Substitutions in a nanobody against a bacterial aldolase domain protein

The target is a 2-deoxy-5-keto-D-gluconate 6-phosphate aldolase domain-containing protein from Pseudomonadota.

Target sequence: HGNIGTQLISWPQEHVVKCLVFFHPEDAHGLRLEQEQKIAEVYHACCQSGHELLLEVILPATMPRSDELYLRAISRFYNLGIYPDWWKL

Starting nanobody, numbered sequentially: DVQLVESGGGLVQAGGSLRLSCAASGFTSSKNIMYWGRQAPGKGREWVSGITSSGSATAYAKSVKGRFTISRDNAKNTLYLQMNNLKPEDTALYYCARLDGEGVMRKYWGQGTQVTVSS

Computed backbone of the complex, before any changes:
């Protein structure tokens, strides 16, 4: 009896990394770029580690929620090649 | 039991047109966003176009804007992509996708339909 281990070949993805994305339709280009760079770094780390990514979209408190605004936010990240597993809108 | 089934792909000459369909079934939430993605051989997935649940707003990747039109018919639970002025670089497996759910949305994907554009 030299071997005491069993190989577990399946690891549940029990942890989801959550990031908040603040979406202001009037944001300056520089502010968007900084947030986008940070999200891209997290996304790539999740891809390497096997974690799922959830992005929560935060709109300004004074702005009505609308599916149109959420589509704009989602399409922005998709156009950057960032594909979260979950969205919280 | 949720399902997304794409159809309408095929072989077409450059400059031609195709219309893709995606039949959605088993979804009960009225809150969703649908979109098309594509994957060319040896390349990563590329987002193509999206549409709100009511159809009131659409978005397009720069590479297809002006050539492709997304639409939906909610009475038939069907998503469409009209593709005009097709180019060889549009060759890909096209996927229908849906973000579905209230509050937290889960992504669902179909199996895809192949589009091949010859020169």
């Amino acid at each position: 009896h030299g071997n005491i281990g069993t190989q577990l070949i399946s690891w549940p993805q029990e942890h989801v990394v959550k990031c908040l994305v603040f979406f202001h339709p009037e944001d300056a280009h520089g502010l968007r770029l900084e947030q986008e760079q940070k999200i891209a770094e997290v996304y790539h780390a999740c891809c390497q580690s096997g974690h799922e990514l959830l992005l929560e979209v935060i709109l300004p408190a004074t702005m009505p929620r609308s599916d149109e605004l959420y589509l704009r936010a989602i399409s922005r990240f998709y156009n950057l090649g960032i594909y979260p597993d979950w969205w919280k809108l | 039991d949720v399902q997304l089934v794409e159809s309408g792909g095929g072989l077409v000459q450059a400059g031609g047109s195709l219309r893709l369909s995606c039949a959605a079934s088993g979804f009960t939430s009225s809150k969703n966003i649908m979109y098309w993605g594509r994957q060319a051989p040896g390349k990563g997935r590329e987002w193509v176009s999206g549409i709100t649940s009511s159809g009131s707003a659409t978005a397009y990747a720069k590479s297809v804007k002006g050539r492709f039109t997304i639409s939906r018919d909610n009475a038939k639970n069907t998503l469409y992509l009209q593709m005009n002025n097709l180019k060889p670089e549009d060759t890909a497996l096209y996927y229908c996708a849906r973000l579905d759910g209230e509050g937290v949305m889960r992504k669902y994907w179909g199996q895809g339909t192949q589009v091949t554009v010859s020169s």

All structures and binding effects described here are predicted by computation, and none has been measured.

(1) The first variant combines I33W in CDR1 with R106Y in CDR3, replacing residues that touch target L71 and W86, respectively. Predicted affinity decreases, and the starting design is retained. W33 reaches target D67, Y70, I74 and L89 as well as L71, while Y106 stays against W86. The broader contact does not explain the decline, and neither substitution can be blamed alone.

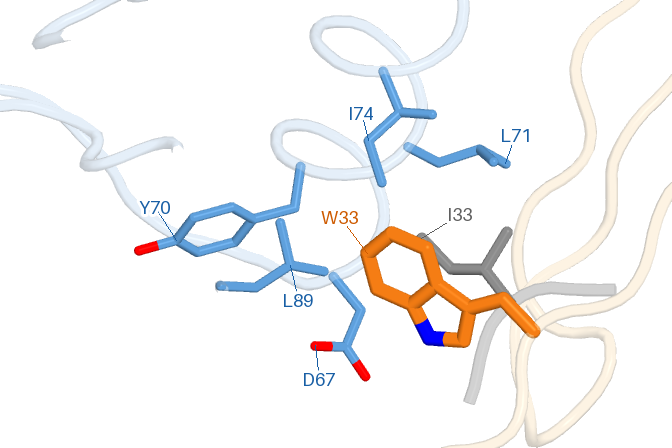
I33W, with the old side chain in gray, the new one in orange and target D67, Y70, L71, I74 and L89 in blue. Dashes in these pictures mark polar contacts in a single prediction; the text goes by what most predictions agree on, which may be fewer bonds.

(2) T52S removes a methyl group from a CDR2 residue lying against target D67 and L71. Predicted binding is essentially unchanged, so threonine stays. Serine touches only D67, suggesting that this position's contact with L71 contributes little.

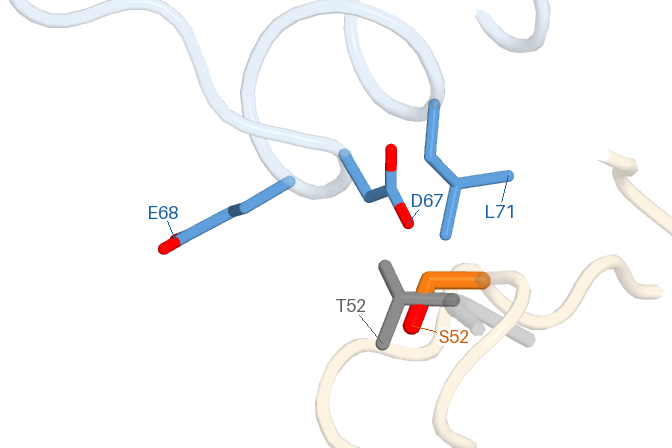
T52S beside target D67, E68 and L71.

(3) T52V alters the same site, together with V104M in CDR3, where valine meets target W86 and K88. The calculation shows no clear preference, and neither is kept. V52 preserves threonine's contacts, M104 exchanges target W86 for L54, and binder I33 leaves target L71. Both positions appear to tolerate some variation.

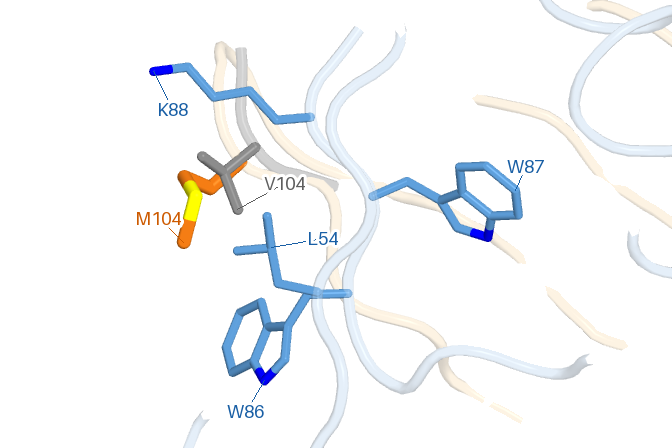
V104M near target L54, W86, W87 and K88.

(4) K31Y changes a CDR1 lysine with no stable target contact, and K107I changes a CDR3 lysine that hydrogen-bonds to the backbone of target P84. The pair is predicted to boost binding, making this the best design so far. Y31 touches and hydrogen-bonds to target D67, while I107 rests against target D85 and pairs with it backbone to backbone. Binder W109 gains contact with target Y83, and binder I33 loses target L71. Either new hydrogen bond could underlie the gain.

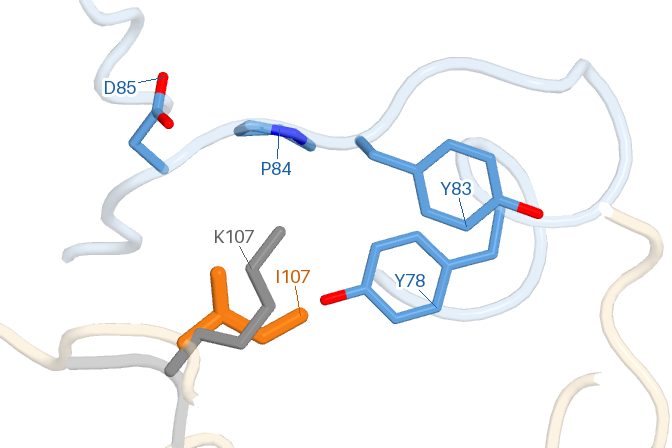
K107I with target Y78, Y83, P84 and D85.

(5) G50L adds a side chain in CDR2, where glycine only grazes target L71. It comes with M105L, at a residue that touches target L89 and shares a backbone hydrogen bond with W87. This variant is expected to be a stronger binder and becomes the best design so far. L50 lies across target L71, I74, S75 and Y78, probably filling a gap over this largely nonpolar helix face, while L105 keeps only the backbone bond. Among other shifts, binder W47 gains hydrogen bonds to target N79 and Y83, and binder G103 loses its bond to target L89.

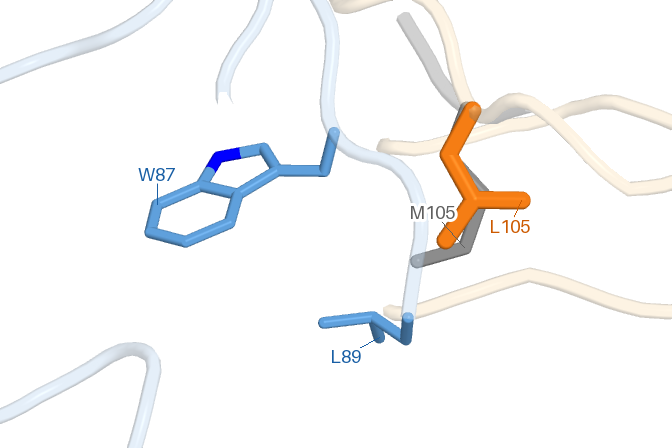
M105L next to target W87 and L89.

(6) L50G takes the leucine off that helix face, while V104I enlarges the residue against target W86 and K88. The combination is disfavored by the calculation and dropped. I104 keeps the same partners, but G50 scarcely reaches target L71, and hydrogen bonds from binder W47 to target N79 and binder T52 to target D67 disappear. Uncovering the helix is the likely cost, despite some contacts gained elsewhere.

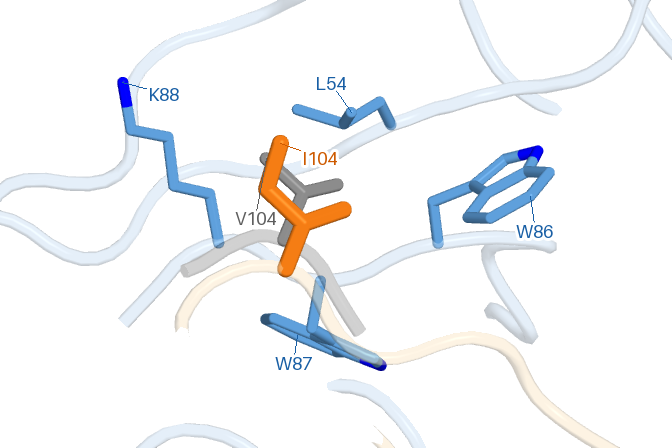
V104I beside target L54, W86, W87 and K88.

(7) Y31R replaces the tyrosine that hydrogen-bonds to target D67. The substitution is predicted to diminish binding, so Y31 remains. Although its charge could complement D67, arginine merely brushes target L89, and the lost hydrogen bond may account for the difference.

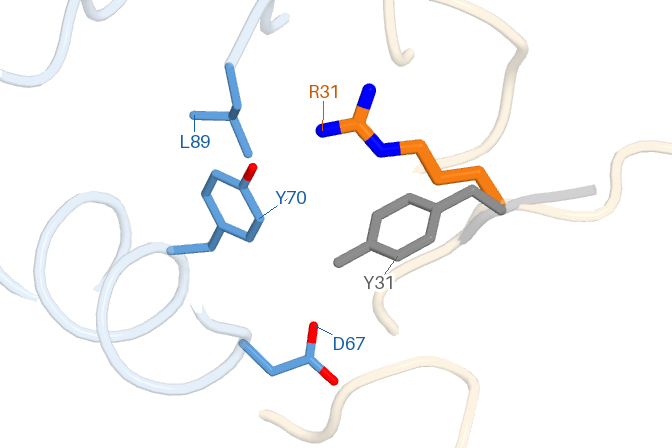
Y31R with target D67, Y70 and L89.

(8) L50W and T58W put tryptophans in CDR2, one replacing the leucine on the target helix and the other a threonine in marginal contact with target L71. Predicted affinity decreases sharply, and both are discarded. W50 retains only target L71, W58 finds no lasting partner, and binder T52 and S56 lose their hydrogen bonds to target D67. The indole at position 50 may be too bulky, although W58 could also contribute.

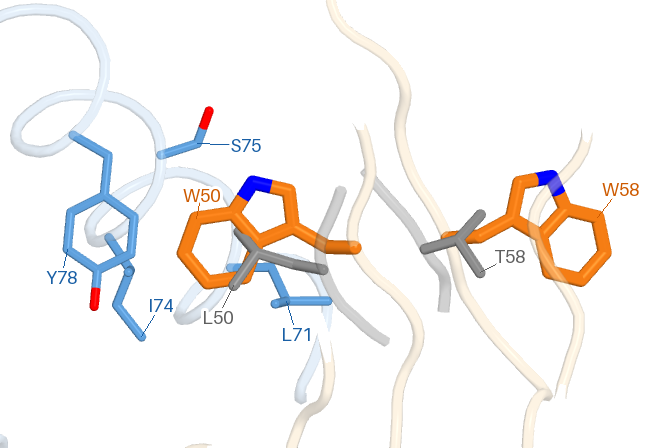
L50W and T58W with target L71, I74, S75 and Y78.

(9) L105M restores methionine where leucine makes a backbone hydrogen bond with target W87. Predicted affinity holds steady, and L105 stays. Methionine keeps the bond and regains target L89 without evident benefit. This equivalence points to G50L as the source of the gain in variant 5.

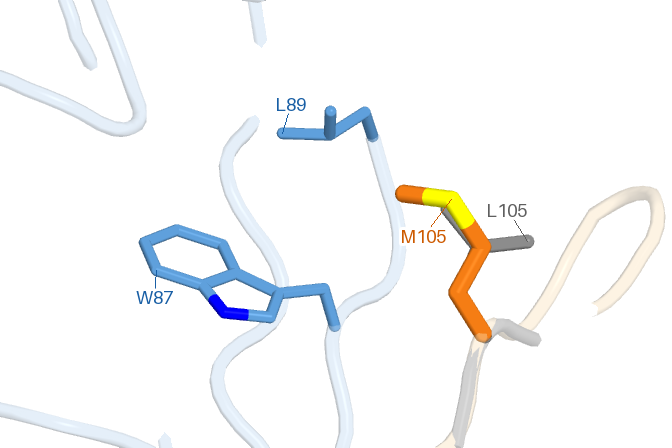
L105M beside target W87 and L89.

(10) R106W replaces the CDR3 arginine lying against target W86. The variant is expected to be a much weaker binder and is set aside. W106 touches target E52, D85 and W86, so the contacts alone do not explain the result. A positive charge may suit these acidic neighbors better than an aromatic ring, which would also fit R106Y in variant 1.

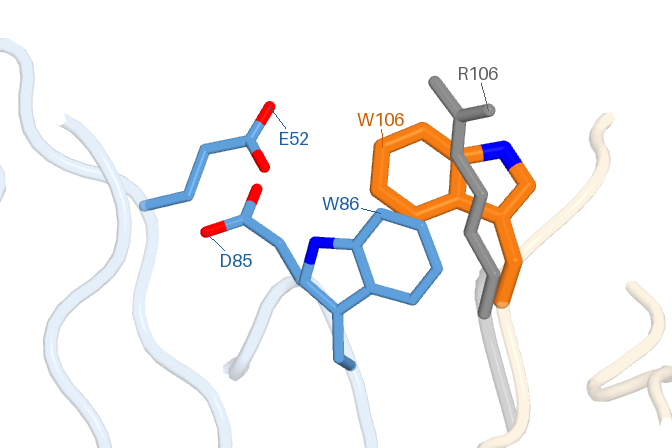
R106W among target E52, D85 and W86.

(11) G103S changes a glycine that skims target W87, K88 and L89, and L105K changes the leucine paired with the W87 backbone. The calculation disfavors this variant, and neither substitution is retained. S103 remains peripheral and K105 keeps the backbone bond, while binder I107 shifts from target D85 to W87 and binder Y35 gains a hydrogen bond to target Y78. A charge near nonpolar residues or the loss of glycine's flexibility could be responsible.

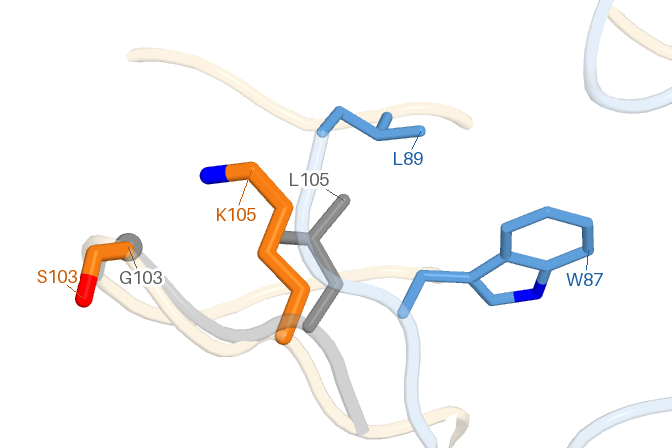
L105K and G103S near target W87 and L89.

(12) L50H places a polar ring at the site covering target L71, I74, S75 and Y78, and A57G trims an alanine touching target D67, E68 and L71. The pair is strongly disfavored by the calculation and is not kept. No reliable binding geometry emerges, so new contacts cannot be assigned. Reduced nonpolar contact through CDR2 is one possible cause.

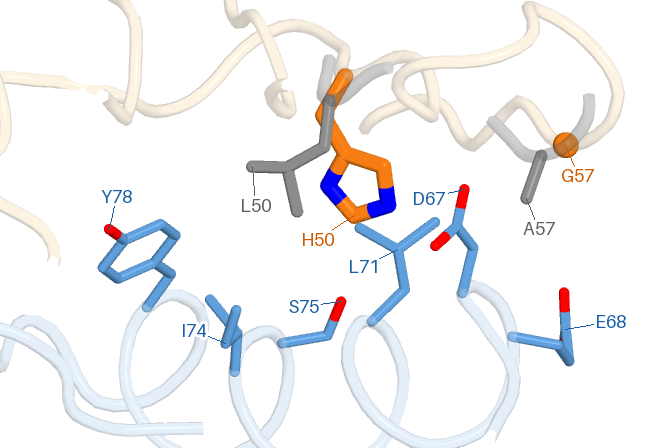
L50H and A57G with target D67, E68, L71, I74, S75 and Y78.

(13) L105I substitutes an isomer for the leucine whose backbone bonds to target W87. Predicted affinity decreases, leaving leucine in place. The bond survives, and binder I105 and I107 both gain contact with W87. Since methionine is tolerated here, branching close to the backbone may fit poorly, though the contacts show no obvious defect.

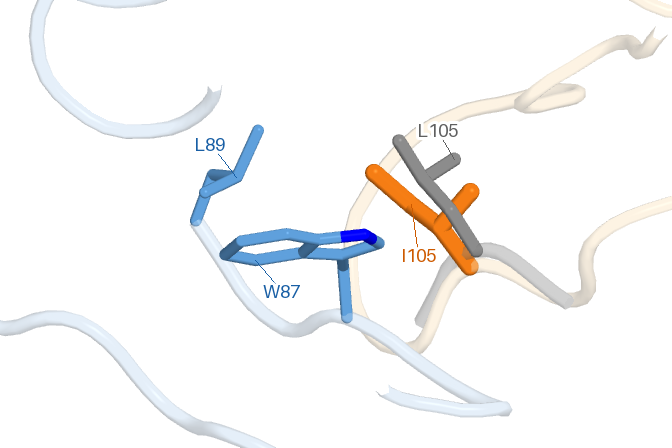
L105I with target W87 and L89.

(14) I107V shortens the residue that rests against target D85 and pairs with its backbone. The change is predicted to boost binding and is carried forward in the best design so far. V107 preserves both interactions, and binder framework residue R45 gains a hydrogen bond to target Y43. A small adjustment in how the nanobody sits may be involved, as the local contacts are unchanged.

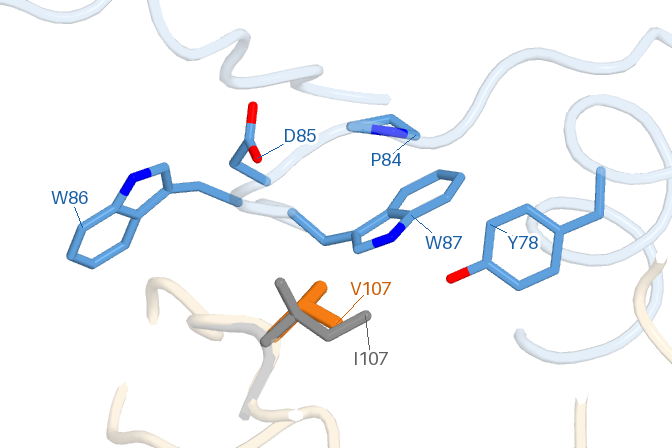
I107V near target Y78, P84, D85, W86 and W87.

(15) I33F enlarges a residue touching target L71, and V104I extends the one against target W86 and K88. Expected binding is about the same, so neither is adopted. F33 adds target D67, Y70, I74 and L89, and I104 adds L54, but binder T52, S56 and A57 lose interactions with target D67. These gains and losses may cancel.

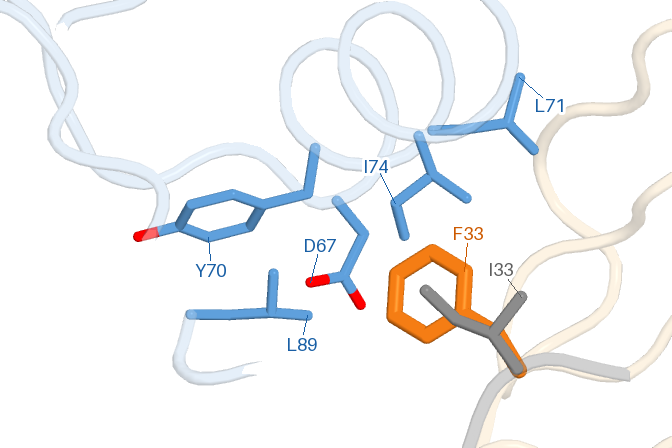
I33F with target D67, Y70, L71, I74 and L89, the previous binder superimposed on the new pose.

(16) V104I, again at the site facing target W86 and K88, is paired with V107Q at the residue contacting target D85. The calculation rates this level with the best design so far, and both valines stay. I104 adds target L54 and Q107 keeps the contact and backbone bond with D85, while binder R45 loses its bond to target Y43. Position 107 may accept a polar residue because its hydrogen bond uses the main chain.

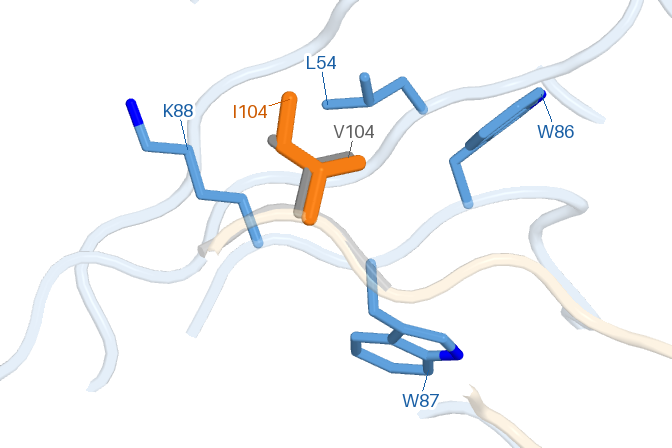
V104I among target L54, W86, W87 and K88.

(17) S56M replaces a CDR2 serine hydrogen-bonded to target D67, and L99Y replaces a CDR3 leucine against target W87. The result is expected to be a weaker binder and is not carried forward. M56 has no stable partner, whereas Y99 touches target I74, Y78 and W87 and hydrogen-bonds to Y78. Losing the D67 bond may outweigh these additions, or the tyrosine may crowd its site.

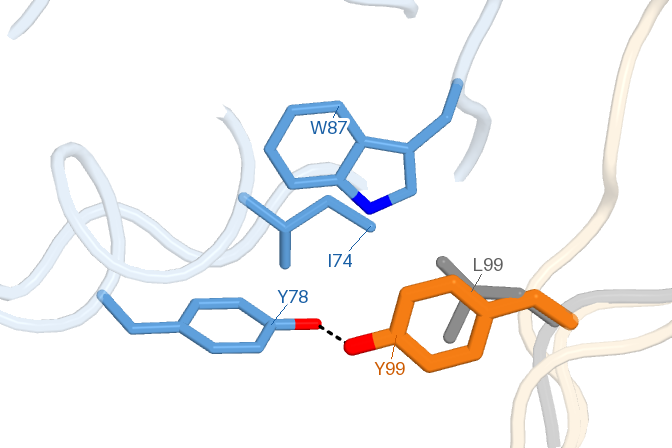
L99Y beside target I74, Y78 and W87.

The best design overall is variant 14, which differs from the start by K31Y, G50L, M105L and K107V. It is expected to be a much stronger binder than the starting nanobody, and its interface is modelled with confidence.

Final sequence: DVQLVESGGGLVQAGGSLRLSCAASGFTSSYNIMYWGRQAPGKGREWVSLITSSGSATAYAKSVKGRFTISRDNAKNTLYLQMNNLKPEDTALYYCARLDGEGVLRVYWGQGTQVTVSS

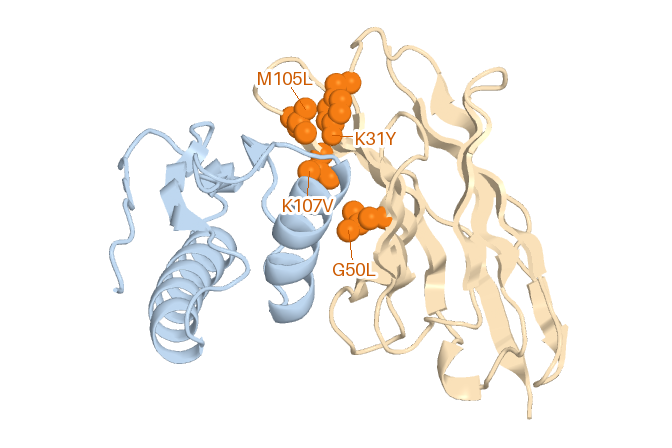
The final complex, with the target in pale blue, the binder in pale orange and side chains that differ from the start as orange spheres.

The predictions favor a binder that covers the target helix from L71 to N79 with well-fitted, largely nonpolar side chains. Binder L50 is central, supported by I33, Y35, W47 and A59, and variants with glycine, histidine or tryptophan at position 50 all rank lower. Near target D67, the preferred design offers hydroxyl groups from binder T52 and S56, although valine is tolerated at 52 in the starting background. Tyrosine is favored over arginine at binder position 31, even though its bond to D67 is not a steady feature of the final model.

Along target D85 to K88, the predictions favor backbone pairing through binder positions 105 and 107, with binder L99, V104 and R106 against the target's tryptophans. Leucine or methionine suits position 105 better than isoleucine, and valine is preferred to isoleucine at 107, where glutamine also appears acceptable. The calculations argue against aromatic replacements for binder R106 and, less certainly, against lysine at 105. Larger side chains that simply touch more of this target do not reliably increase predicted affinity.